A tyrosine sits on a helix of the ribonuclease VapC from an Omnitrophica bacterium, amid a patch of isoleucines, with glutamates on a neighbouring helix and a lysine on a nearby loop. This is the surface that our binder, a 113-residue nanobody, faces. Every structure and outcome here is a computed prediction, with no binding measurement behind it.

The target sequence: MIVLDTHVLIWLALIPGNLSKTASARISEESLAISAIAFLEIGHLLRKGRLKISATLTEFVNSLIETYEIEVIPLTPEIVEISIALLPEVNADPADRIIAASAIYLNAPLVTKDKNLRKAKIVSTVW

The starting nanobody: DVQLVESGGGLVQPGGSLRLSCAASESISSDDTMAWYRQGPGEQRELVAVITGGGRAHYADSVKGRFTISRDNAKNMVYLLMSNLRPEDTAVYYCNRGGRDPWGQGTQVTVSS

Residues are numbered sequentially along each chain, without an antibody numbering scheme. At the outset, the nanobody's CDR1 and CDR2 loops meet the target's Glu78, Glu81 and Tyr105, while its framework covers the target's Ala85, Leu87, Lys121 and Ile122. All mutations are in the nanobody, and each mutant is compared with the parent sequence, the best design up to that point.

What happens if we change glycine 54 to glutamine and arginine 56 to lysine, both in CDR2? Gly54 has no lasting contact, while Arg56 lies against the target's Tyr105 and hydrogen-bonds to it. The pair is predicted to be harmless but brings no gain, so the parent stays. Gln54 rests against Glu78, and Lys56 bonds to the backbone of Tyr105, suggesting that one long, positive side chain can stand in for another.

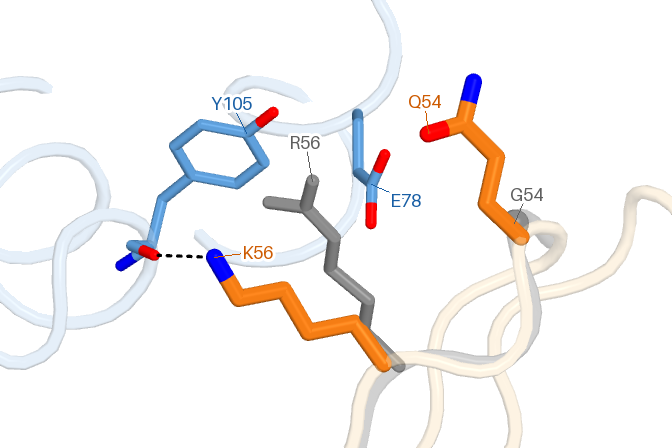
Glycine 54 to glutamine and arginine 56 to lysine near the target's Glu78 and Tyr105, with old side chains gray, new ones orange and target residues blue. Only one of the repeated predictions is pictured each time, with dashes for its possible hydrogen bonds; the description keeps to bonds found in a majority of the models.

How about arginine 56 to leucine, at that same contact with the target's Tyr105? This is predicted to be very harmful and is dropped. No reliable bound arrangement emerges. Leucine has neither the charge nor the hydrogen-bond donors that arginine and lysine share, which may matter near Glu78.

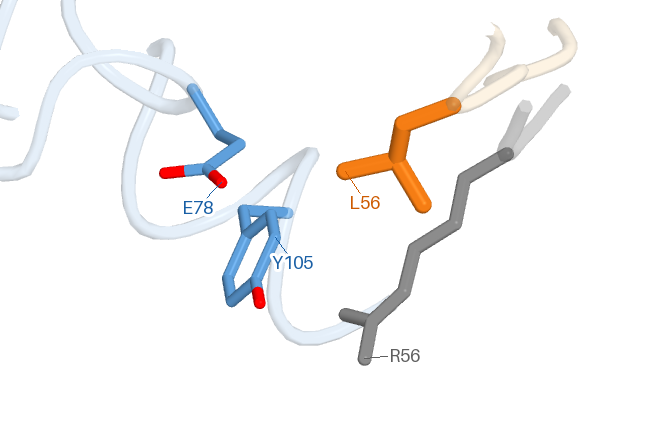
Arginine 56 to leucine, beside the target's Glu78 and Tyr105.

What do you expect from tyrosine 59 to serine, at a CDR2 position that only grazes the target's Ile122? The mutation is predicted to be helpful, and the mutant becomes the parent. Ser59 is just as peripheral, but other contacts rearrange. The nanobody's His58 gains hydrogen bonds to Asn107 and the Ile122 backbone while leaving Tyr105, and the backbone of its Gly54 bonds to Glu78; its Thr33 and Lys64 lose their bonds. The benefit seems indirect, perhaps from letting the loop settle differently.

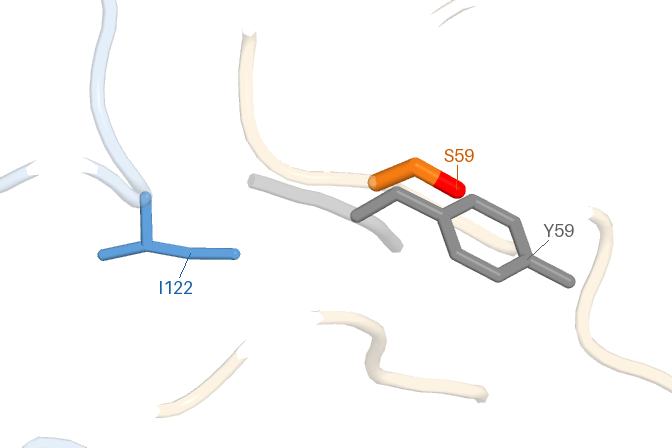
Tyrosine 59 to serine, next to the target's Ile122.

Suppose we now change glycine 53 to serine and histidine 58 to tyrosine? In this parent, Gly53 only brushes the target's Glu78, while His58 touches and hydrogen-bonds to Ile104, Asn107 and Ile122. Together they are predicted to be helpful, and both are carried forward. The nanobody shifts: Ser53 bonds to Glu81 through backbone and side chain, and Tyr58 bonds to Glu78 while lying against Ile82, Ile104 and Tyr105. The binder's Thr33 regains its bond to Glu81, though its Glu46 loses a salt bridge to Lys121. Hydroxyls suit carboxylates and a ring suits a greasy patch, but we cannot divide the credit.

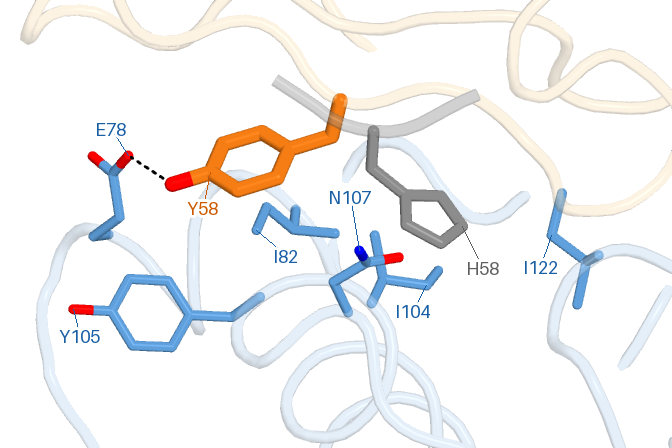
Histidine 58 to tyrosine, among the target's Glu78, Ile82, Ile104, Tyr105, Asn107 and Ile122.

What about glycine 98 to glutamine in CDR3, where the glycine skims the target's Ile84 and Ala85? The prediction is that this is harmless, with no real improvement, and the parent is unchanged. Gln98 leans on Ile84, so there seems to be room here, but little reward for filling it this way.

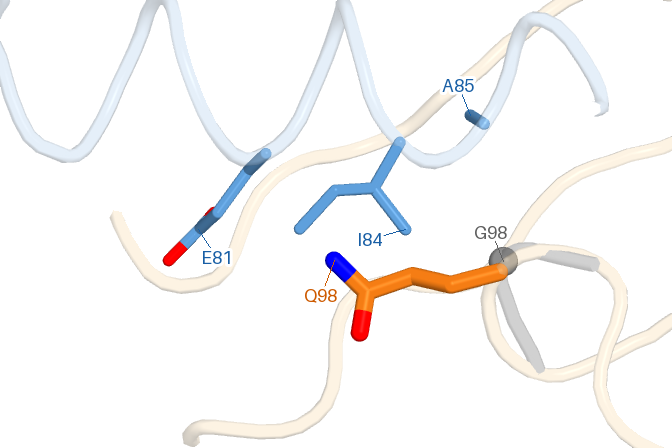
Glycine 98 to glutamine, near the target's Glu81, Ile84 and Ala85.

How does CDR2 respond to valine 50 to methionine with threonine 52 to arginine? Val50 sits against the target's Ala85, and Thr52 touches Glu78 and Glu81, hydrogen-bonding to the former. The combination is predicted to be severely harmful and is discarded. The model cannot place the nanobody with confidence. Arginine might seem a natural partner for glutamates, but both replacements are longer, and either could crowd a close fit.

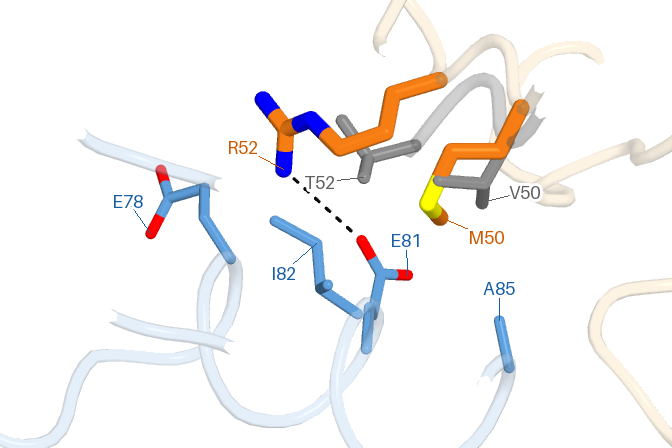
Valine 50 to methionine and threonine 52 to arginine, facing the target's Glu78, Glu81, Ile82 and Ala85.

What would arginine 56 to isoleucine do, now that the arginine makes only glancing contact with the target's Glu78 and Tyr105? It is predicted to be very harmful, so Arg56 stays. As with leucine, no convincing complex forms. Such light contacts hardly explain the loss; a positive charge near the acidic helix, or simply a polar residue at an exposed spot, may be what counts.

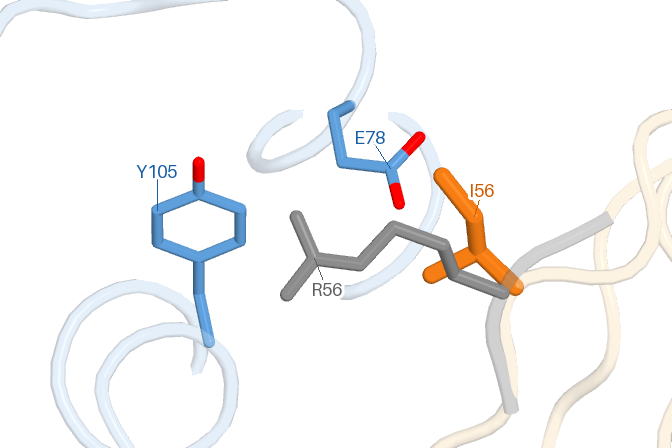
Arginine 56 to isoleucine, laid onto the earlier design's pose near the target's Glu78 and Tyr105.

Consider tyrosine 58 to asparagine: what follows from changing the residue that bonds to the target's Glu78 and covers Ile82, Ile104 and Tyr105? A strongly harmful effect is predicted, and the tyrosine is kept. Asn58 touches Ile104 and bonds to its backbone, but reaches none of the other partners, and the binder's Asp61 loses its backbone bond to Ile122. Asparagine is probably too short and polar to span this patch.

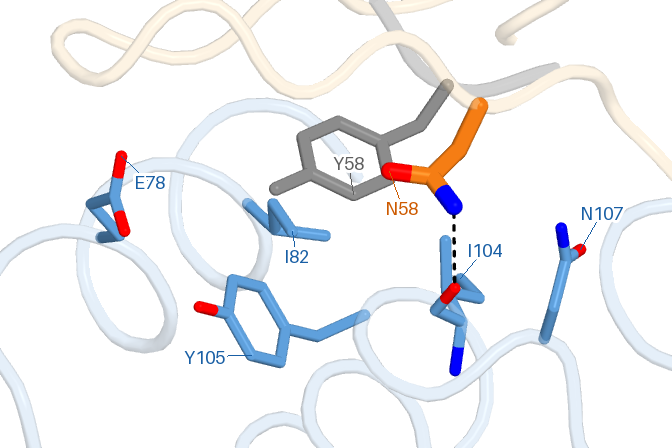
Tyrosine 58 to asparagine, with the target's Glu78, Ile82, Ile104, Tyr105 and Asn107.

And if we combine serine 53 to histidine, arginine 56 to asparagine and tyrosine 58 to valine? Ser53 bonds to the target's Glu81, Arg56 skirts Glu78 and Tyr105, and Tyr58 links Glu78 to the isoleucine patch. This mutant is predicted to be very harmful and is set aside. It finds no dependable binding position. A small hydroxyl, a charge and a ring disappear at once, so none can be blamed alone.

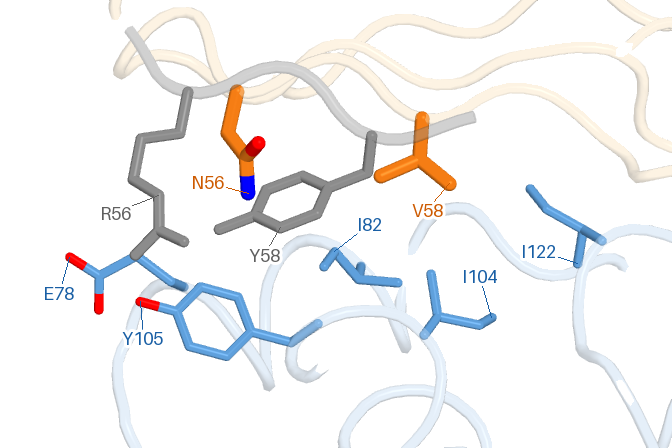
Arginine 56 to asparagine and tyrosine 58 to valine, near the target's Glu78, Ile82, Ile104, Tyr105 and Ile122.

Where do we land with serine 53 to glycine, tyrosine 58 to tryptophan and glycine 99 to arginine? The first two hold the target's Glu81 and Glu78 respectively, and Gly99 in CDR3 just reaches Leu87. The set is predicted to be highly harmful, leaving the parent in place. The docking is too uncertain to read. Tryptophan is bulkier than tyrosine and lacks its hydroxyl, but the lost serine or added arginine could equally be responsible.

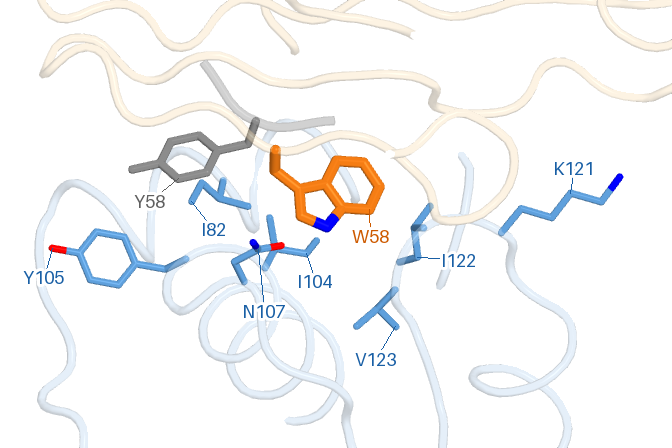
Tyrosine 58 to tryptophan, among the target's Ile82, Ile104, Tyr105, Asn107, Lys121, Ile122 and Val123.

What comes of glycine 54 to aspartate, where the glycine lies at the fringe of the target's Glu78? This single mutation is predicted to be very harmful and is not kept. Asp54 puts a negative charge beside Glu78, and the binder's Thr52 loses its hydrogen bond to that glutamate. Since uncharged glutamine was tolerated here in an earlier parent, repulsion is a likelier cause than size.

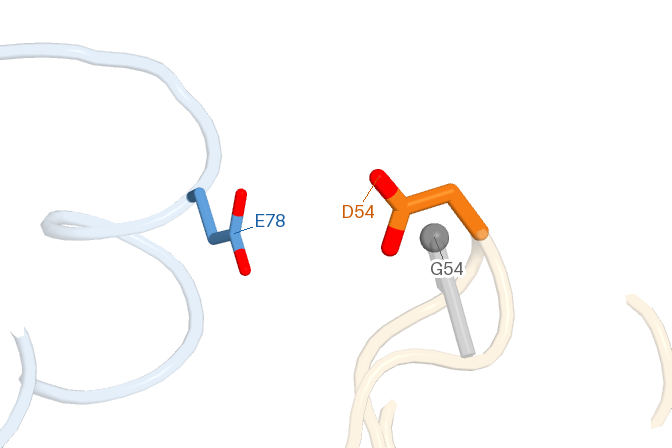
Glycine 54 to aspartate, beside the target's Glu78.

How much does serine 53 to threonine matter, given the serine's backbone and side-chain bonds to the target's Glu81? It is predicted to be harmless, about level with the parent, which keeps its serine. Thr53 preserves the bonds and also nestles against Glu81. The shared hydroxyl appears to do the work, with the methyl adding little.

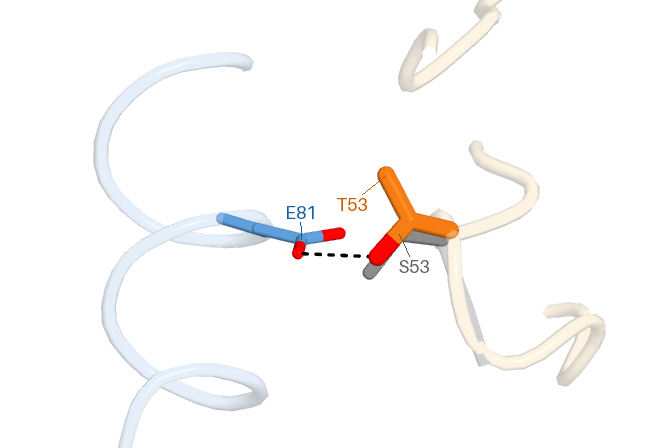
Serine 53 to threonine, at the target's Glu81.

What would you guess for tyrosine 58 to lysine, again at the contact with the target's Glu78, Ile82, Ile104 and Tyr105? The predicted effect is very harmful, and Tyr58 remains. Lys58 lies along Ile104 and Tyr105 but forms no salt bridge with Glu78 and lets go of Ile82. A renewed bond from the binder's Arg56 to Tyr105 does not compensate. A flexible chain seems a poor substitute for a rigid ring that positions a hydroxyl.

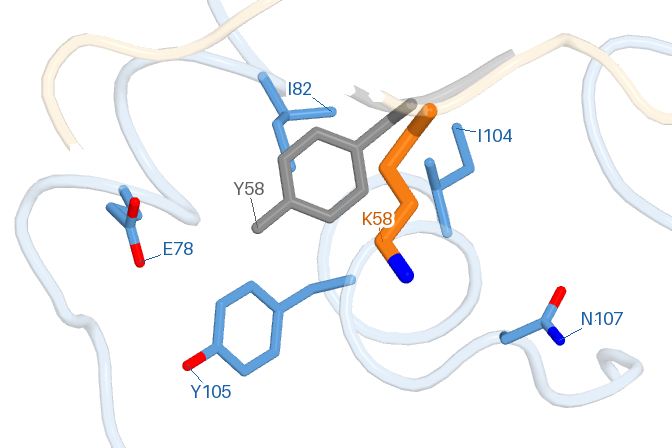
Tyrosine 58 to lysine, with the target's Glu78, Ile82, Ile104, Tyr105 and Asn107.

Now take threonine 33 to arginine in CDR1 with serine 53 to leucine: what happens when both of these hydrogen-bond partners of the target's Glu81 change? The pair is predicted to be badly harmful and is rejected. No trustworthy complex is found. Larger side chains may not fit around Glu81, and leucine cannot replace the serine's hydroxyl, though the effects are not separable.

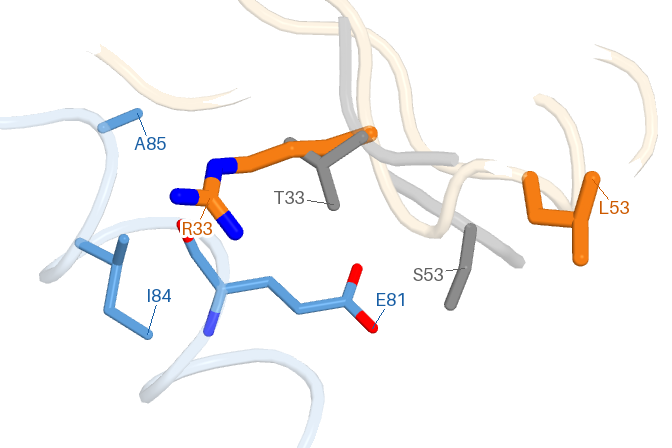
Threonine 33 to arginine and serine 53 to leucine, laid onto the earlier design's pose by the target's Glu81, Ile84 and Ala85.

How do threonine 33 to valine, glycine 54 to serine and arginine 56 to lysine fare together? Thr33 bonds to the target's Glu81, while Gly54 and Arg56 lightly touch Glu78, the arginine also brushing Tyr105. They are predicted to be helpful, and this mutant becomes the parent. Val33, shaped much like threonine, rests against Glu81 without the bond, Ser54 hydrogen-bonds to Glu78, and Lys56 keeps a positive charge at that glutamate's edge. The new hydroxyl is a plausible contributor, but no mutant isolates it.

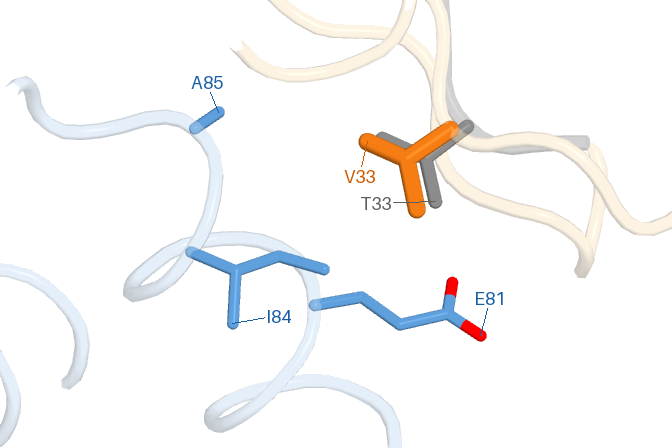
Threonine 33 to valine, near the target's Glu81, Ile84 and Ala85.

What of serine 54 to arginine with serine 59 to leucine? Ser54 bonds to the target's Glu78, and Ser59 scarcely meets Ile122. These are predicted to be harmful, and both serines stay. Arg54 makes no persistent contact despite its charge, and Leu59 remains peripheral. The binder's Thr52 loses its bond to Glu78 and its Asp61 loses backbone bonds to Lys121 and Ile122, which probably outweighs the return of its Glu46 salt bridge to Lys121.

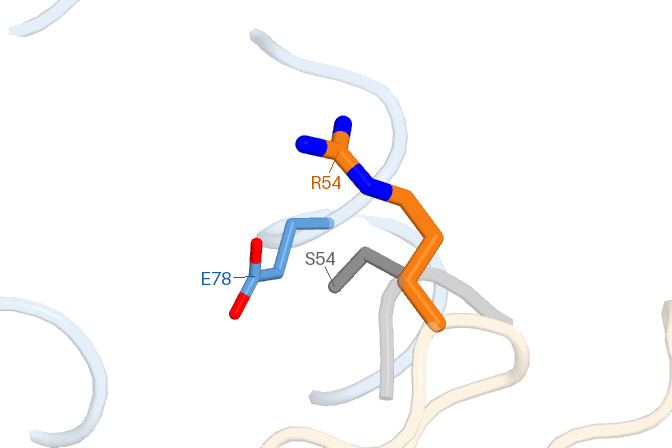
Serine 54 to arginine, near the target's Glu78.

Does aspartate 31 to glutamate make a difference, at a CDR1 position with no regular contact with the target? It is predicted to be harmless, without benefit, and the parent stands. Glu31 also stays clear of the target, which probably explains the small effect, although the binder's Asp32 moves against the like-charged Glu81 and its Ser62 loses a backbone bond to Lys121.

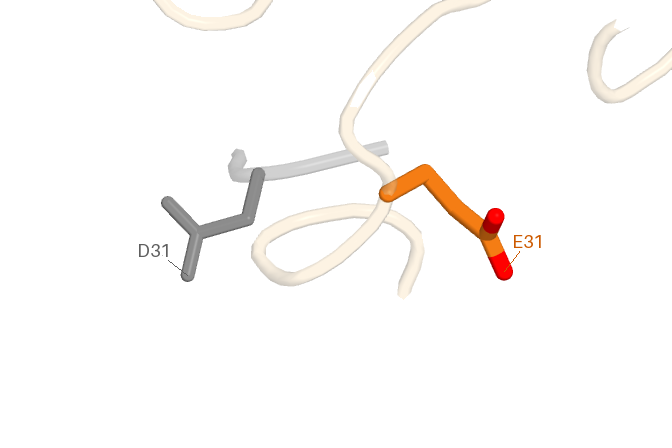
Aspartate 31 to glutamate, with the old binder laid onto the new pose and no target residue close enough to draw.

The best design overall therefore carries threonine 33 to valine, glycine 53 to serine, glycine 54 to serine, arginine 56 to lysine, histidine 58 to tyrosine and tyrosine 59 to serine. It is predicted to be far better than the start, though the modelled interface is only moderately confident.

Its sequence: DVQLVESGGGLVQPGGSLRLSCAASESISSDDVMAWYRQGPGEQRELVAVITSSGKAYSADSVKGRFTISRDNAKNMVYLLMSNLRPEDTAVYYCNRGGRDPWGQGTQVTVSS

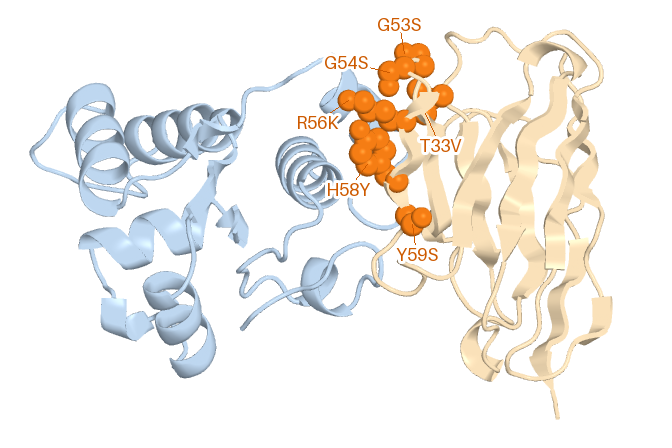
The whole final complex, with the target pale blue, the nanobody pale orange and side chains that differ from the start as orange spheres.

So what does this target want? The predictions favor small hydroxyl side chains facing its Glu78 and Glu81: threonine at binder position 52, serine or threonine at 53, and serine at 54. They favor tyrosine at 58, bonding to Glu78 while covering Ile82, Ile104 and Tyr105, along with arginine or lysine at 56, a compact residue at 33 and serine at 59.

The rest of the modelled interface is largely untested by mutation. The binder's Tyr37, Arg45, Leu47, Val50 and Trp103 cover the target's stretch from Ala85 to Leu87, its Asp61 and Ser62 form backbone bonds with the Lys121 and Ile122 loop, and its Lys64 bonds to Asn107.

The predictions disfavor a negative charge at 54, a greasy branched residue at 56, and asparagine or lysine at 58. Every mutant that brings a new arginine to the acidic helix also fares worse, though always alongside other mutations. On this surface, well-placed short hydrogen-bond donors look a better choice than long side chains added for their charge.